A nanobody against Micromys minutus papillomavirus E6

The surface this nanobody covers on protein E6, from Micromys minutus papillomavirus, is made of an exposed strand, a short helix and a neighboring stretch of strand and loop. It offers backbone groups for hydrogen bonding and a patch of hydrophobic side chains with acidic residues at one edge.

The target sequence is: MPQPTRPYSFMELCREYTLEQLLKFLNVTLDTLMLPCHFCSSFMDLNNKASYLASQLKVIVKDCCFKGACIKCRRKLAFAERQKYQVCVGEADLVEAMVGSHVINLTVRCSECLALLTASEKLDAKCELQTFILVRHMWRTSCRACRTPAIEC

The starting nanobody is: EVQLVESGGGLVQPGRSLTLSCAASGFSVSENGVGWYRQAPGKQRELVAAINGDGASYADSVKGRFTISRDNAKNSIYLQMNSLRPEDTALYYCAALLLRSGIWHFYWGQGTQVTVSS

Co-folded model of the target and the binder:
Amino acid sequence: MPQPTRPYSFMELCREYTLEQLLKFLNVTLDTLMLPCHFCSSFMDLNNKASYLASQLKVIVKDCCFKGACIKCRRKLAFAERQKYQVCVGEADLVEAMVGSHVINLTVRCSECLALLTASEKLDAKCELQTFILVRHMWRTSCRACRTPAIEC
Amino acid sequence: EVQLVESGGGLVQPGRSLTLSCAASGFSVSENGVGWYRQAPGKQRELVAAINGDGASYADSVKGRFTISRDNAKNSIYLQMNSLRPEDTALYYCAALLLRSGIWHFYWGQGTQVTVSS
Repeated sequence: MPQPTRPYSFMELCREYTLEQLLKFLNVTLDTLMLPCHFCSSFMDLNNKASYLASQLKVIVKDCCFKGACIKCRRKLAFAERQKYQVCVGEADLVEAMVGSHVINLTVRCSECLALLTASEKLDAKCELQTFILVRHMWRTSCRACRTPAIEC
Repeated sequence: EVQLVESGGGLVQPGRSLTLSCAASGFSVSENGVGWYRQAPGKQRELVAAINGDGASYADSVKGRFTISRDNAKNSIYLQMNSLRPEDTALYYCAALLLRSGIWHFYWGQGTQVTVSS
């Protein structure tokens, strides 16, 4: 088990509302929303908030505050979670056989940044023979942005 | 309660064959995807074979050599391993993924050791 004083899964902290739903609820824009990162306590700049929104992640609700996770912290958390809770790896055909569903109908998040993969990204991953990783209860593979090694990952 | 109990492992010479068996309880092998994964020392657990109502799938490393099957009446799963290689040495687990309350739960047994050595 992870350390007793820290949450061990970012996804377990994410609760009922997406960032999009939060913006509607508070009637504010992404630019004006003050959204701190739960893990480093810095307020997220517009780029980090946009990345969070595009990733379709739910917000963290703690101490009557809404918080997110900046890109840097999300990558650290995803790496730590894979190291501790990776269950298995598999090729797309095998994953499909195990879950009884085509990959386009399977919820998959990026193994590096936790962004939700689009249907086209999942098809690309299958066609390019990318490895799928089961971490806790969710399948992961690299999204288009993180898959390109010459850019940044 | 979901249980998977593997058996049939052992020490074999390269090129020989071995059959692994898995008795399942707490769910139906006929209604869910089931499979085998393996873990070699220092390596990640990897799926090697899976079967569902649409048929069987295999990792490229074992295609043509391994055959997965099931016996729905006995609620059991089998892995026939032919032309075994030293690279197939691993702890082999029978596995199922079950969808419960919107979350996939991975179940496996204690595993059975297969050692391929000359």

Residues are numbered sequentially along each chain, not by an antibody scheme. All structures here are computed, and every gain or loss in binding reflects how a structure prediction rates the interface, with nothing measured.

At the start, the binder's framework residues R45 and L47 form backbone hydrogen bonds with V89 in the target strand. Its second variable loop, CDR2, meets the target helix around D93, A97 and M98, while CDR3 reaches target V87, L134, H137 and W139. Each round alters the current lead, the best design so far, beginning with this one.

Round 1 makes the CDR3 change I103L, which is predicted to be neutral. Isoleucine rests against target H137, and leucine keeps that contact while also reaching M138. Next door, binder W104 gains a backbone hydrogen bond to target H137 and touches W139. The added contacts bring no clear advantage, so the current lead stays.

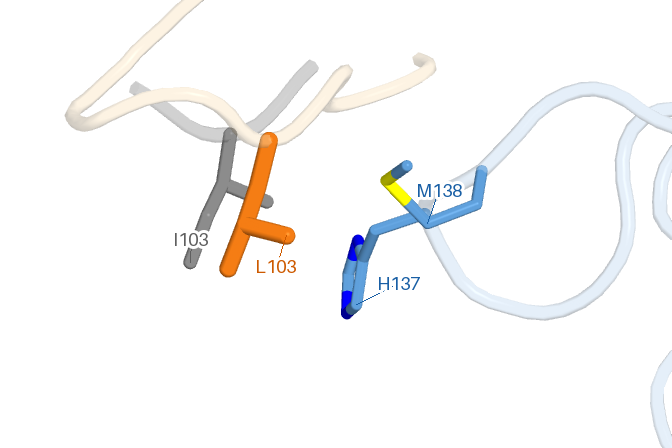
I103L beside target H137 and M138, with the old side chain in gray, the new one in orange and target residues in blue. Here and below, any dashes link polar atoms that lie close in one sampled model; some don't hold up in repeat predictions, and the text doesn't count them.

Round 2 tries G35I in CDR1, and the calculation strongly disfavors it. The glycine only grazes target M98, and with isoleucine the binder cannot be placed reliably. A branched side chain may need room that this spot lacks.

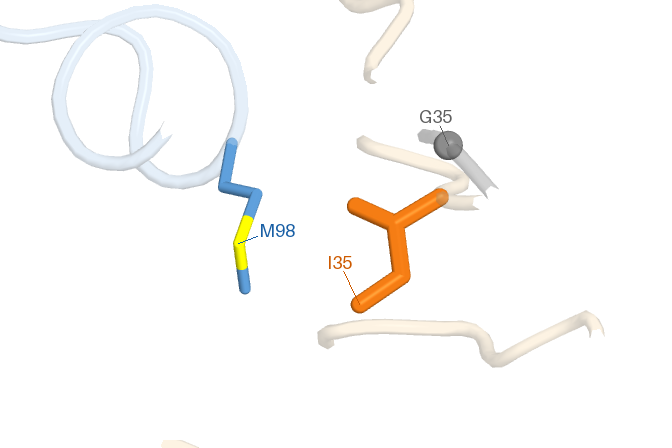
G35I shown with target M98.

In round 3, A59F in CDR2 gives a poorer predicted binder. The alanine lies just within reach of target E91 and L94. The variant's pose is uncertain, so it is only an inference that a phenyl ring crowds this partly acidic edge.

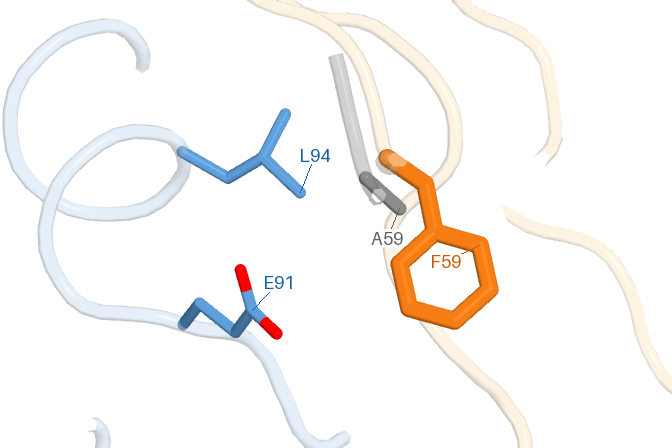
A59F with target E91 and L94.

Round 4 pairs V34F/A50D, and the variant is predicted to bind much more weakly. Binder V34 skims target M98, while A50 sits against A97 and M98. No dependable pose emerges afterward. Burying an aspartate against those nonpolar residues would plausibly be costly, but its effect cannot be separated from the phenylalanine's.

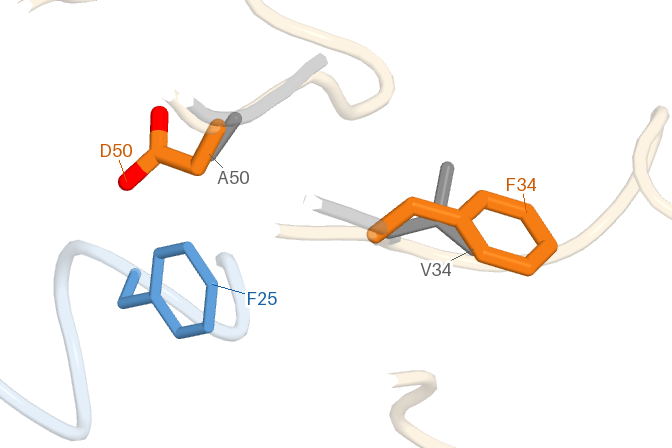
V34F/A50D with target F25, the earlier binder overlaid on the new pose.

Round 5, Y58F/W104V, is predicted to be highly deleterious. Binder Y58 has only glancing contact with target E91 and L94, whereas W104 in CDR3 leans on target V99 and L106. The pair removes a hydroxyl and a large ring, and the resulting complex is too uncertain to show which matters.

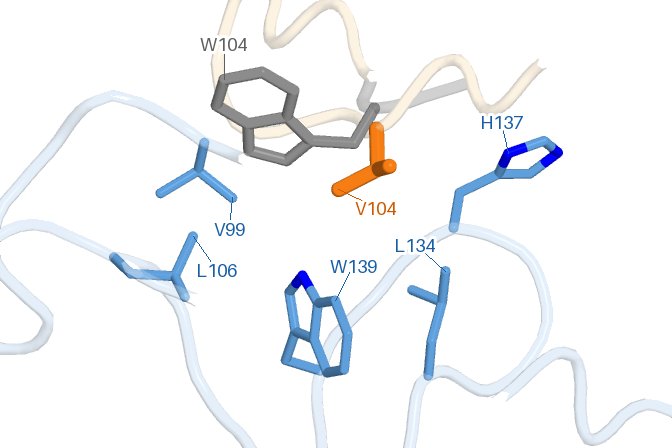
W104V among target V99, L106, L134, H137 and W139.

Round 6 tests A50F, a far poorer predicted binder. The alanine's methyl group fits against target A97 and M98, and the phenylalanine variant finds no convincing placement. Since the new side chain is still hydrophobic, size is the likely problem this close to the helix.

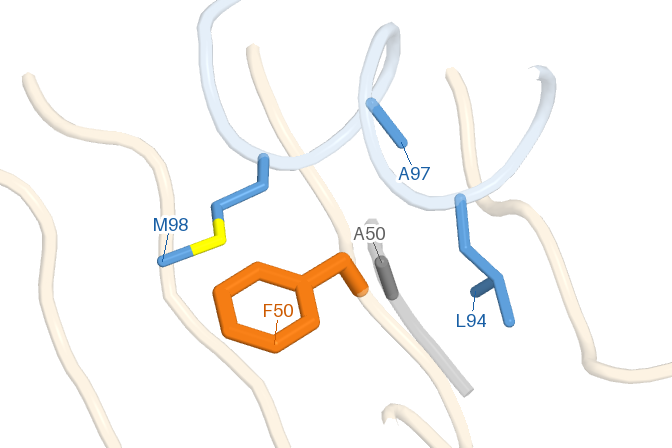
A50F with target L94, A97 and M98.

With I103Y in round 7, predicted binding is essentially unchanged. Tyrosine lies against target H137 as isoleucine does. Elsewhere, binder R45 gains a hydrogen bond to the backbone of target V87, while binder Q44 loses its bond to Q86. Position 103 seems to accept several bulky side chains, and the current lead keeps isoleucine.

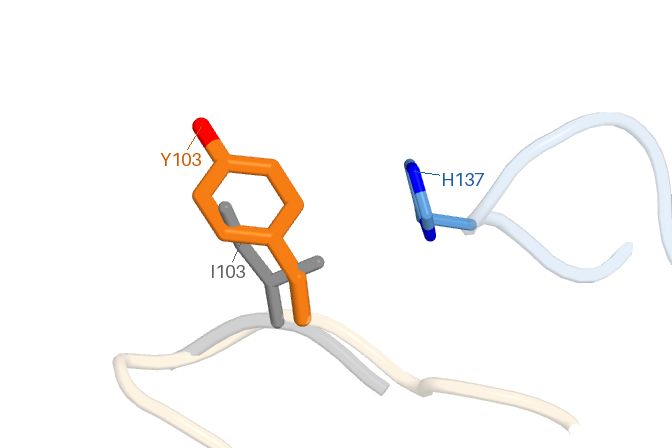
I103Y next to target H137.

Round 8 introduces G33W/W104R, which the calculation disfavors. Binder G33 is at the fringe of target A97 and M98, and W104 contacts the hydrophobic target residues V99 and L106. The new contacts cannot be read with confidence. Bulk beside the helix, a charge near nonpolar residues, or both could be responsible.

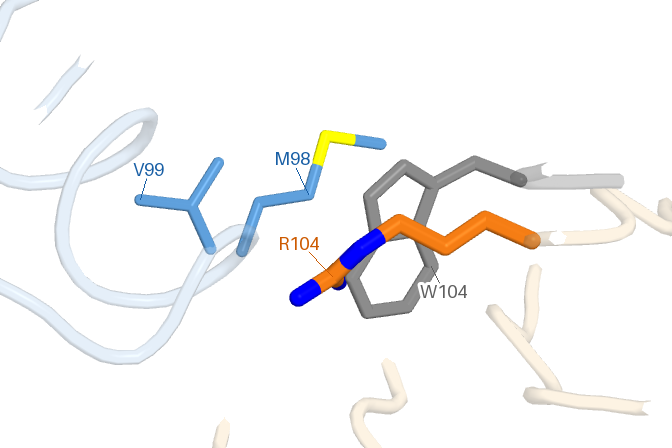
W104R with target M98 and V99, the earlier binder superimposed on the new pose.

In round 9, V34Y/A95W is predicted to weaken binding sharply. Both original binder residues only brush target M98, and the variant has no well-defined position on E6. The large rings may crowd the methionine or disturb the nanobody's own packing.

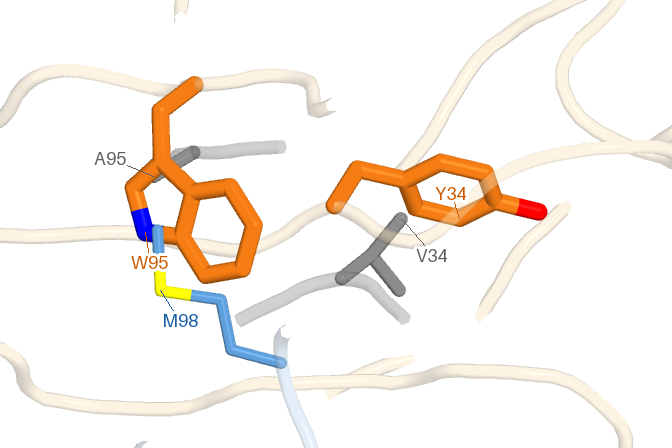
V34Y/A95W shown with target M98.

Round 10 makes the CDR3 change F106L, predicted to be deleterious. The phenylalanine lies across target V87, C88 and L134, while the leucine variant gives no trustworthy pose. Hydrophobic character alone appears insufficient here, and the shape of the residue or its loop may matter too.

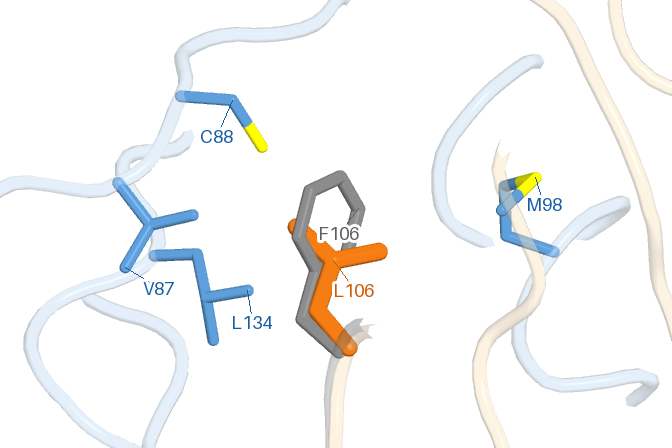
F106L with target V87, C88, M98 and L134.

Round 11 brings S57I in CDR2, and predicted binding falls steeply. Serine sits against target D93, and with isoleucine the docking becomes uncertain. A small polar group probably suits an aspartate neighbor better than a larger, greasy one does.

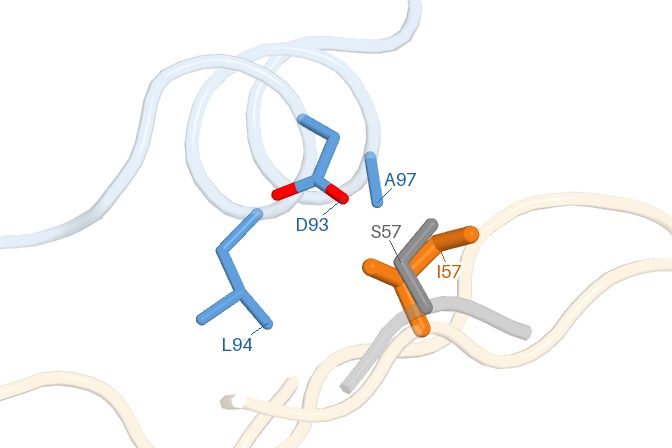
S57I beside target D93, L94 and A97.

Round 12 combines G33M/N52V and is heavily disfavored by the calculation. Binder N52 hydrogen bonds to the backbone of target A97, which G33 also grazes. Valine's side chain cannot make such a bond, and methionine adds bulk nearby. With both changed and no reliable pose, neither can be singled out.

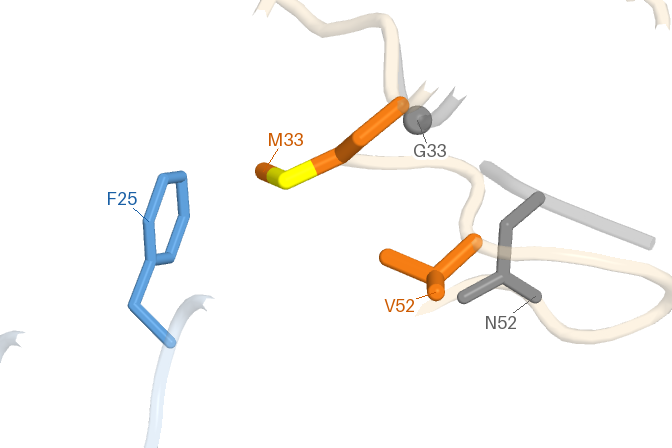
G33M/N52V with target F25, the earlier binder overlaid on the new pose.

Round 13 tries W104N, which is predicted to bind more tightly. The tryptophan's packing against target V99 and L106 gives way to light contact with those residues and H137. Elsewhere, binder R45 gains a hydrogen bond to the backbone of target V87, D60 gains a backbone hydrogen bond to target E91, and N52 settles against target A97, though binder L97 loses W139. The local contacts do not explain the gain, but perhaps asparagine lets the rest of the binder seat better. This variant becomes the current lead.

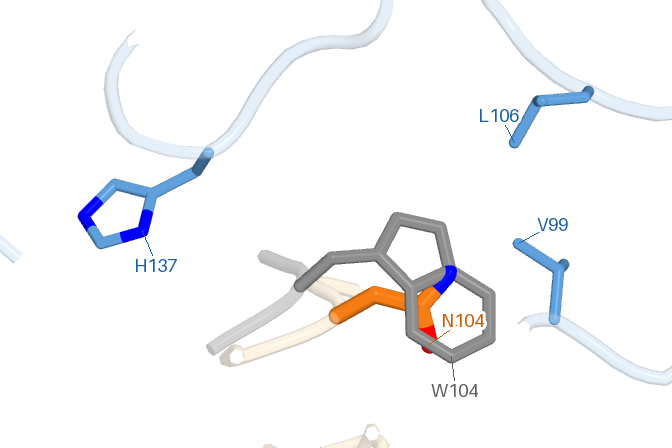
W104N with target V99, L106 and H137.

Round 14 adds S57V/A59W, producing a much poorer predicted binder. In the current lead, S57 touches target D93 and L94, and A59 is marginally in contact with E91 and L94. The new arrangement is unresolved, but the result agrees with rounds 3 and 11, where larger hydrophobic residues at either position are disfavored.

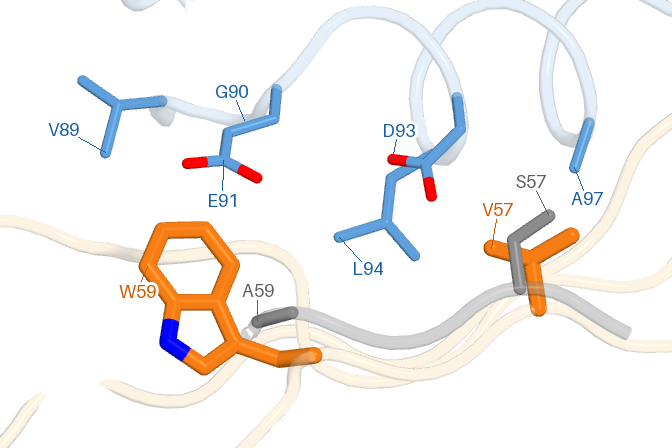
S57V/A59W with target V89, G90, E91, D93, L94 and A97.

In round 15, A95Y at the base of CDR3 is predicted to bind more weakly. Tyrosine presses against target M98, which alanine hardly reaches, and binder N52 gains a hydrogen bond to that residue's backbone. However, binder A50 loses its packing with M98, N52 with A97, and S57 with D93. The ring seems to win its contact by shifting CDR2 on the target helix.

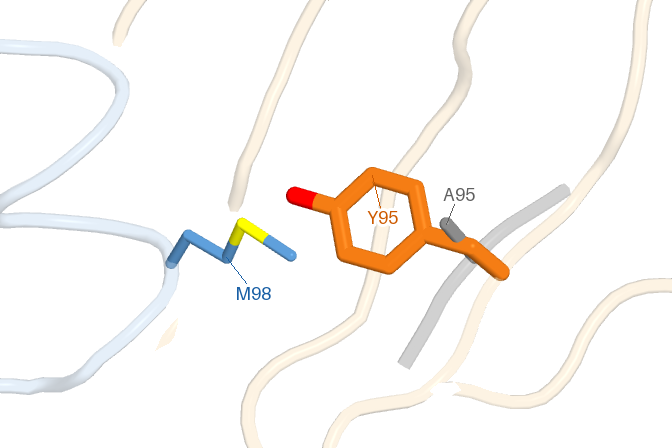
A95Y next to target M98.

Round 16, A50L/S57R, is predicted to be strongly deleterious. The small original residues lie along the target helix, A50 at A97 and M98, and S57 at D93 and L94. Arginine could in principle pair with D93, but no credible pose supports that. Crowding is a plausible cause at either position.

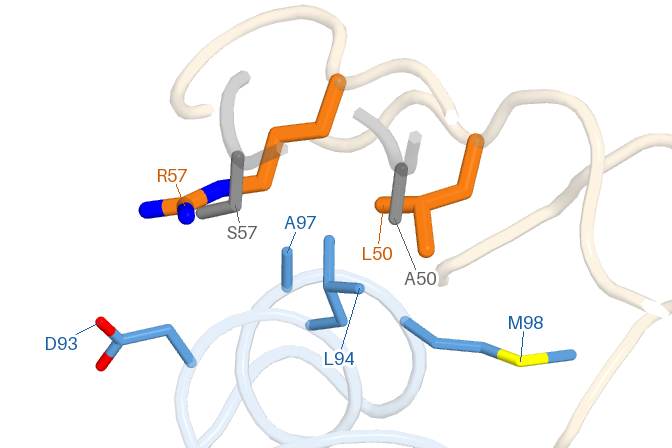
A50L/S57R with target D93, L94, A97 and M98.

Round 17 puts N104P/F106P into CDR3, and the calculation favors it. Where asparagine only grazes target H137, P104 packs against it and makes a backbone hydrogen bond to it. P106 keeps the phenylalanine's contacts with target V87 and L134 but gives up C88 and M98. Binder Y37 now meets target V87, while R45 leaves C88. Proline restricts the backbone, so the pair may hold the loop in a suitable shape, though neither can be credited alone. Both are carried forward.

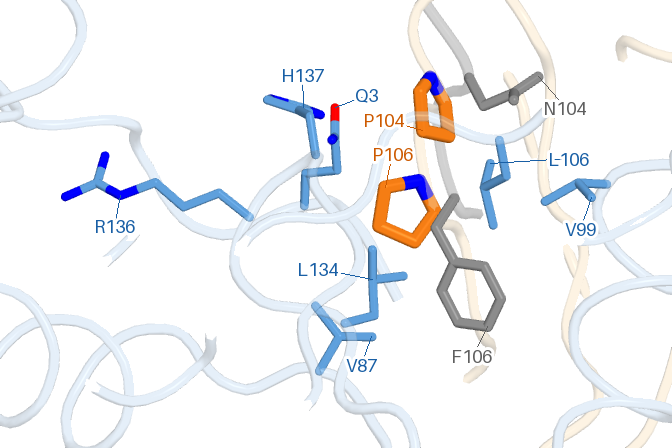
N104P/F106P with target residues including V87, L134, R136 and H137.

Round 18 makes G53N/G55R in CDR2, predicted to be slightly beneficial. Neither position has a consistent target contact before or after, and binder N52 loses its packing against target A97. The contacts leave this small gain unexplained. Both changes join the current lead.

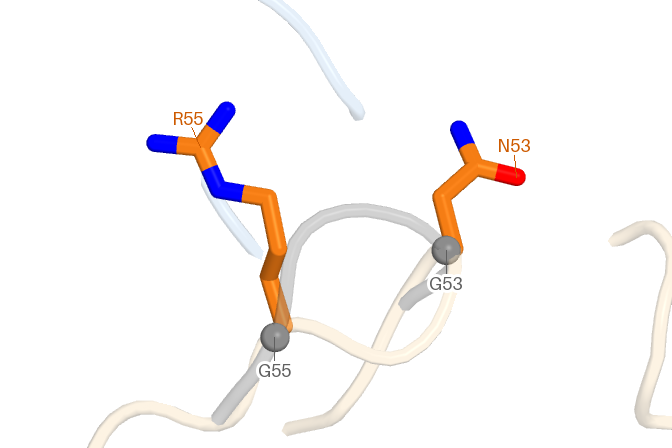
G53N/G55R, with no target residue near enough to draw.

The best design overall carries G53N/G55R/N104P/F106P. It is a far better predicted binder than the start, and its interface is modelled with confidence.

Its sequence is: EVQLVESGGGLVQPGRSLTLSCAASGFSVSENGVGWYRQAPGKQRELVAAINNDRASYADSVKGRFTISRDNAKNSIYLQMNSLRPEDTALYYCAALLLRSGIPHPYWGQGTQVTVSS

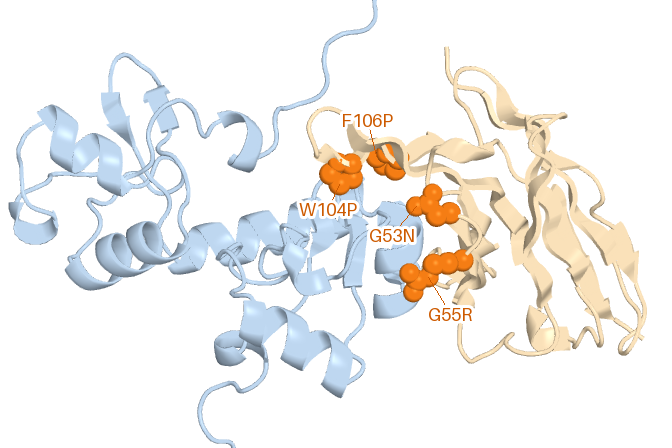
The final complex, with the target in pale blue, the binder in pale orange and side chains that differ from the start as orange spheres.

On this face of E6, the predictions favor a binder that lays its framework along the target strand. Binder R45 and L47 make backbone hydrogen bonds with target V89, L47 supplies a hydrophobic side chain to L94 and M98, and the aromatic Y37 and W108 cover V87. In CDR3, binder L97 packs against target M98, V99 and W139. These positions are never varied, so their importance rests on modelled contacts alone.

Facing the target helix, the predictions favor small residues: glycine at binder position 35, alanine at 50, 59 and 95, and serine at 57. A larger residue at any one of these is disfavored, even when it adds a contact. Binder N52 offers a polar side chain to the backbone of target A97, although it is never changed alone. Bulk at binder positions 33 and 34 and charge at 50 also look worth avoiding, on the weaker evidence of paired changes.

The clearest predicted gains come in CDR3. Position 103 accepts isoleucine, leucine or tyrosine against target H137, and position 104 does not need a large aromatic ring. Leucine at 106 is disfavored, while prolines at 104 and 106 together are favored, meeting target H137, V87 and L134. Overall, the predictions favor a compact, constrained loop on this patch and an uncrowded surface against the helix.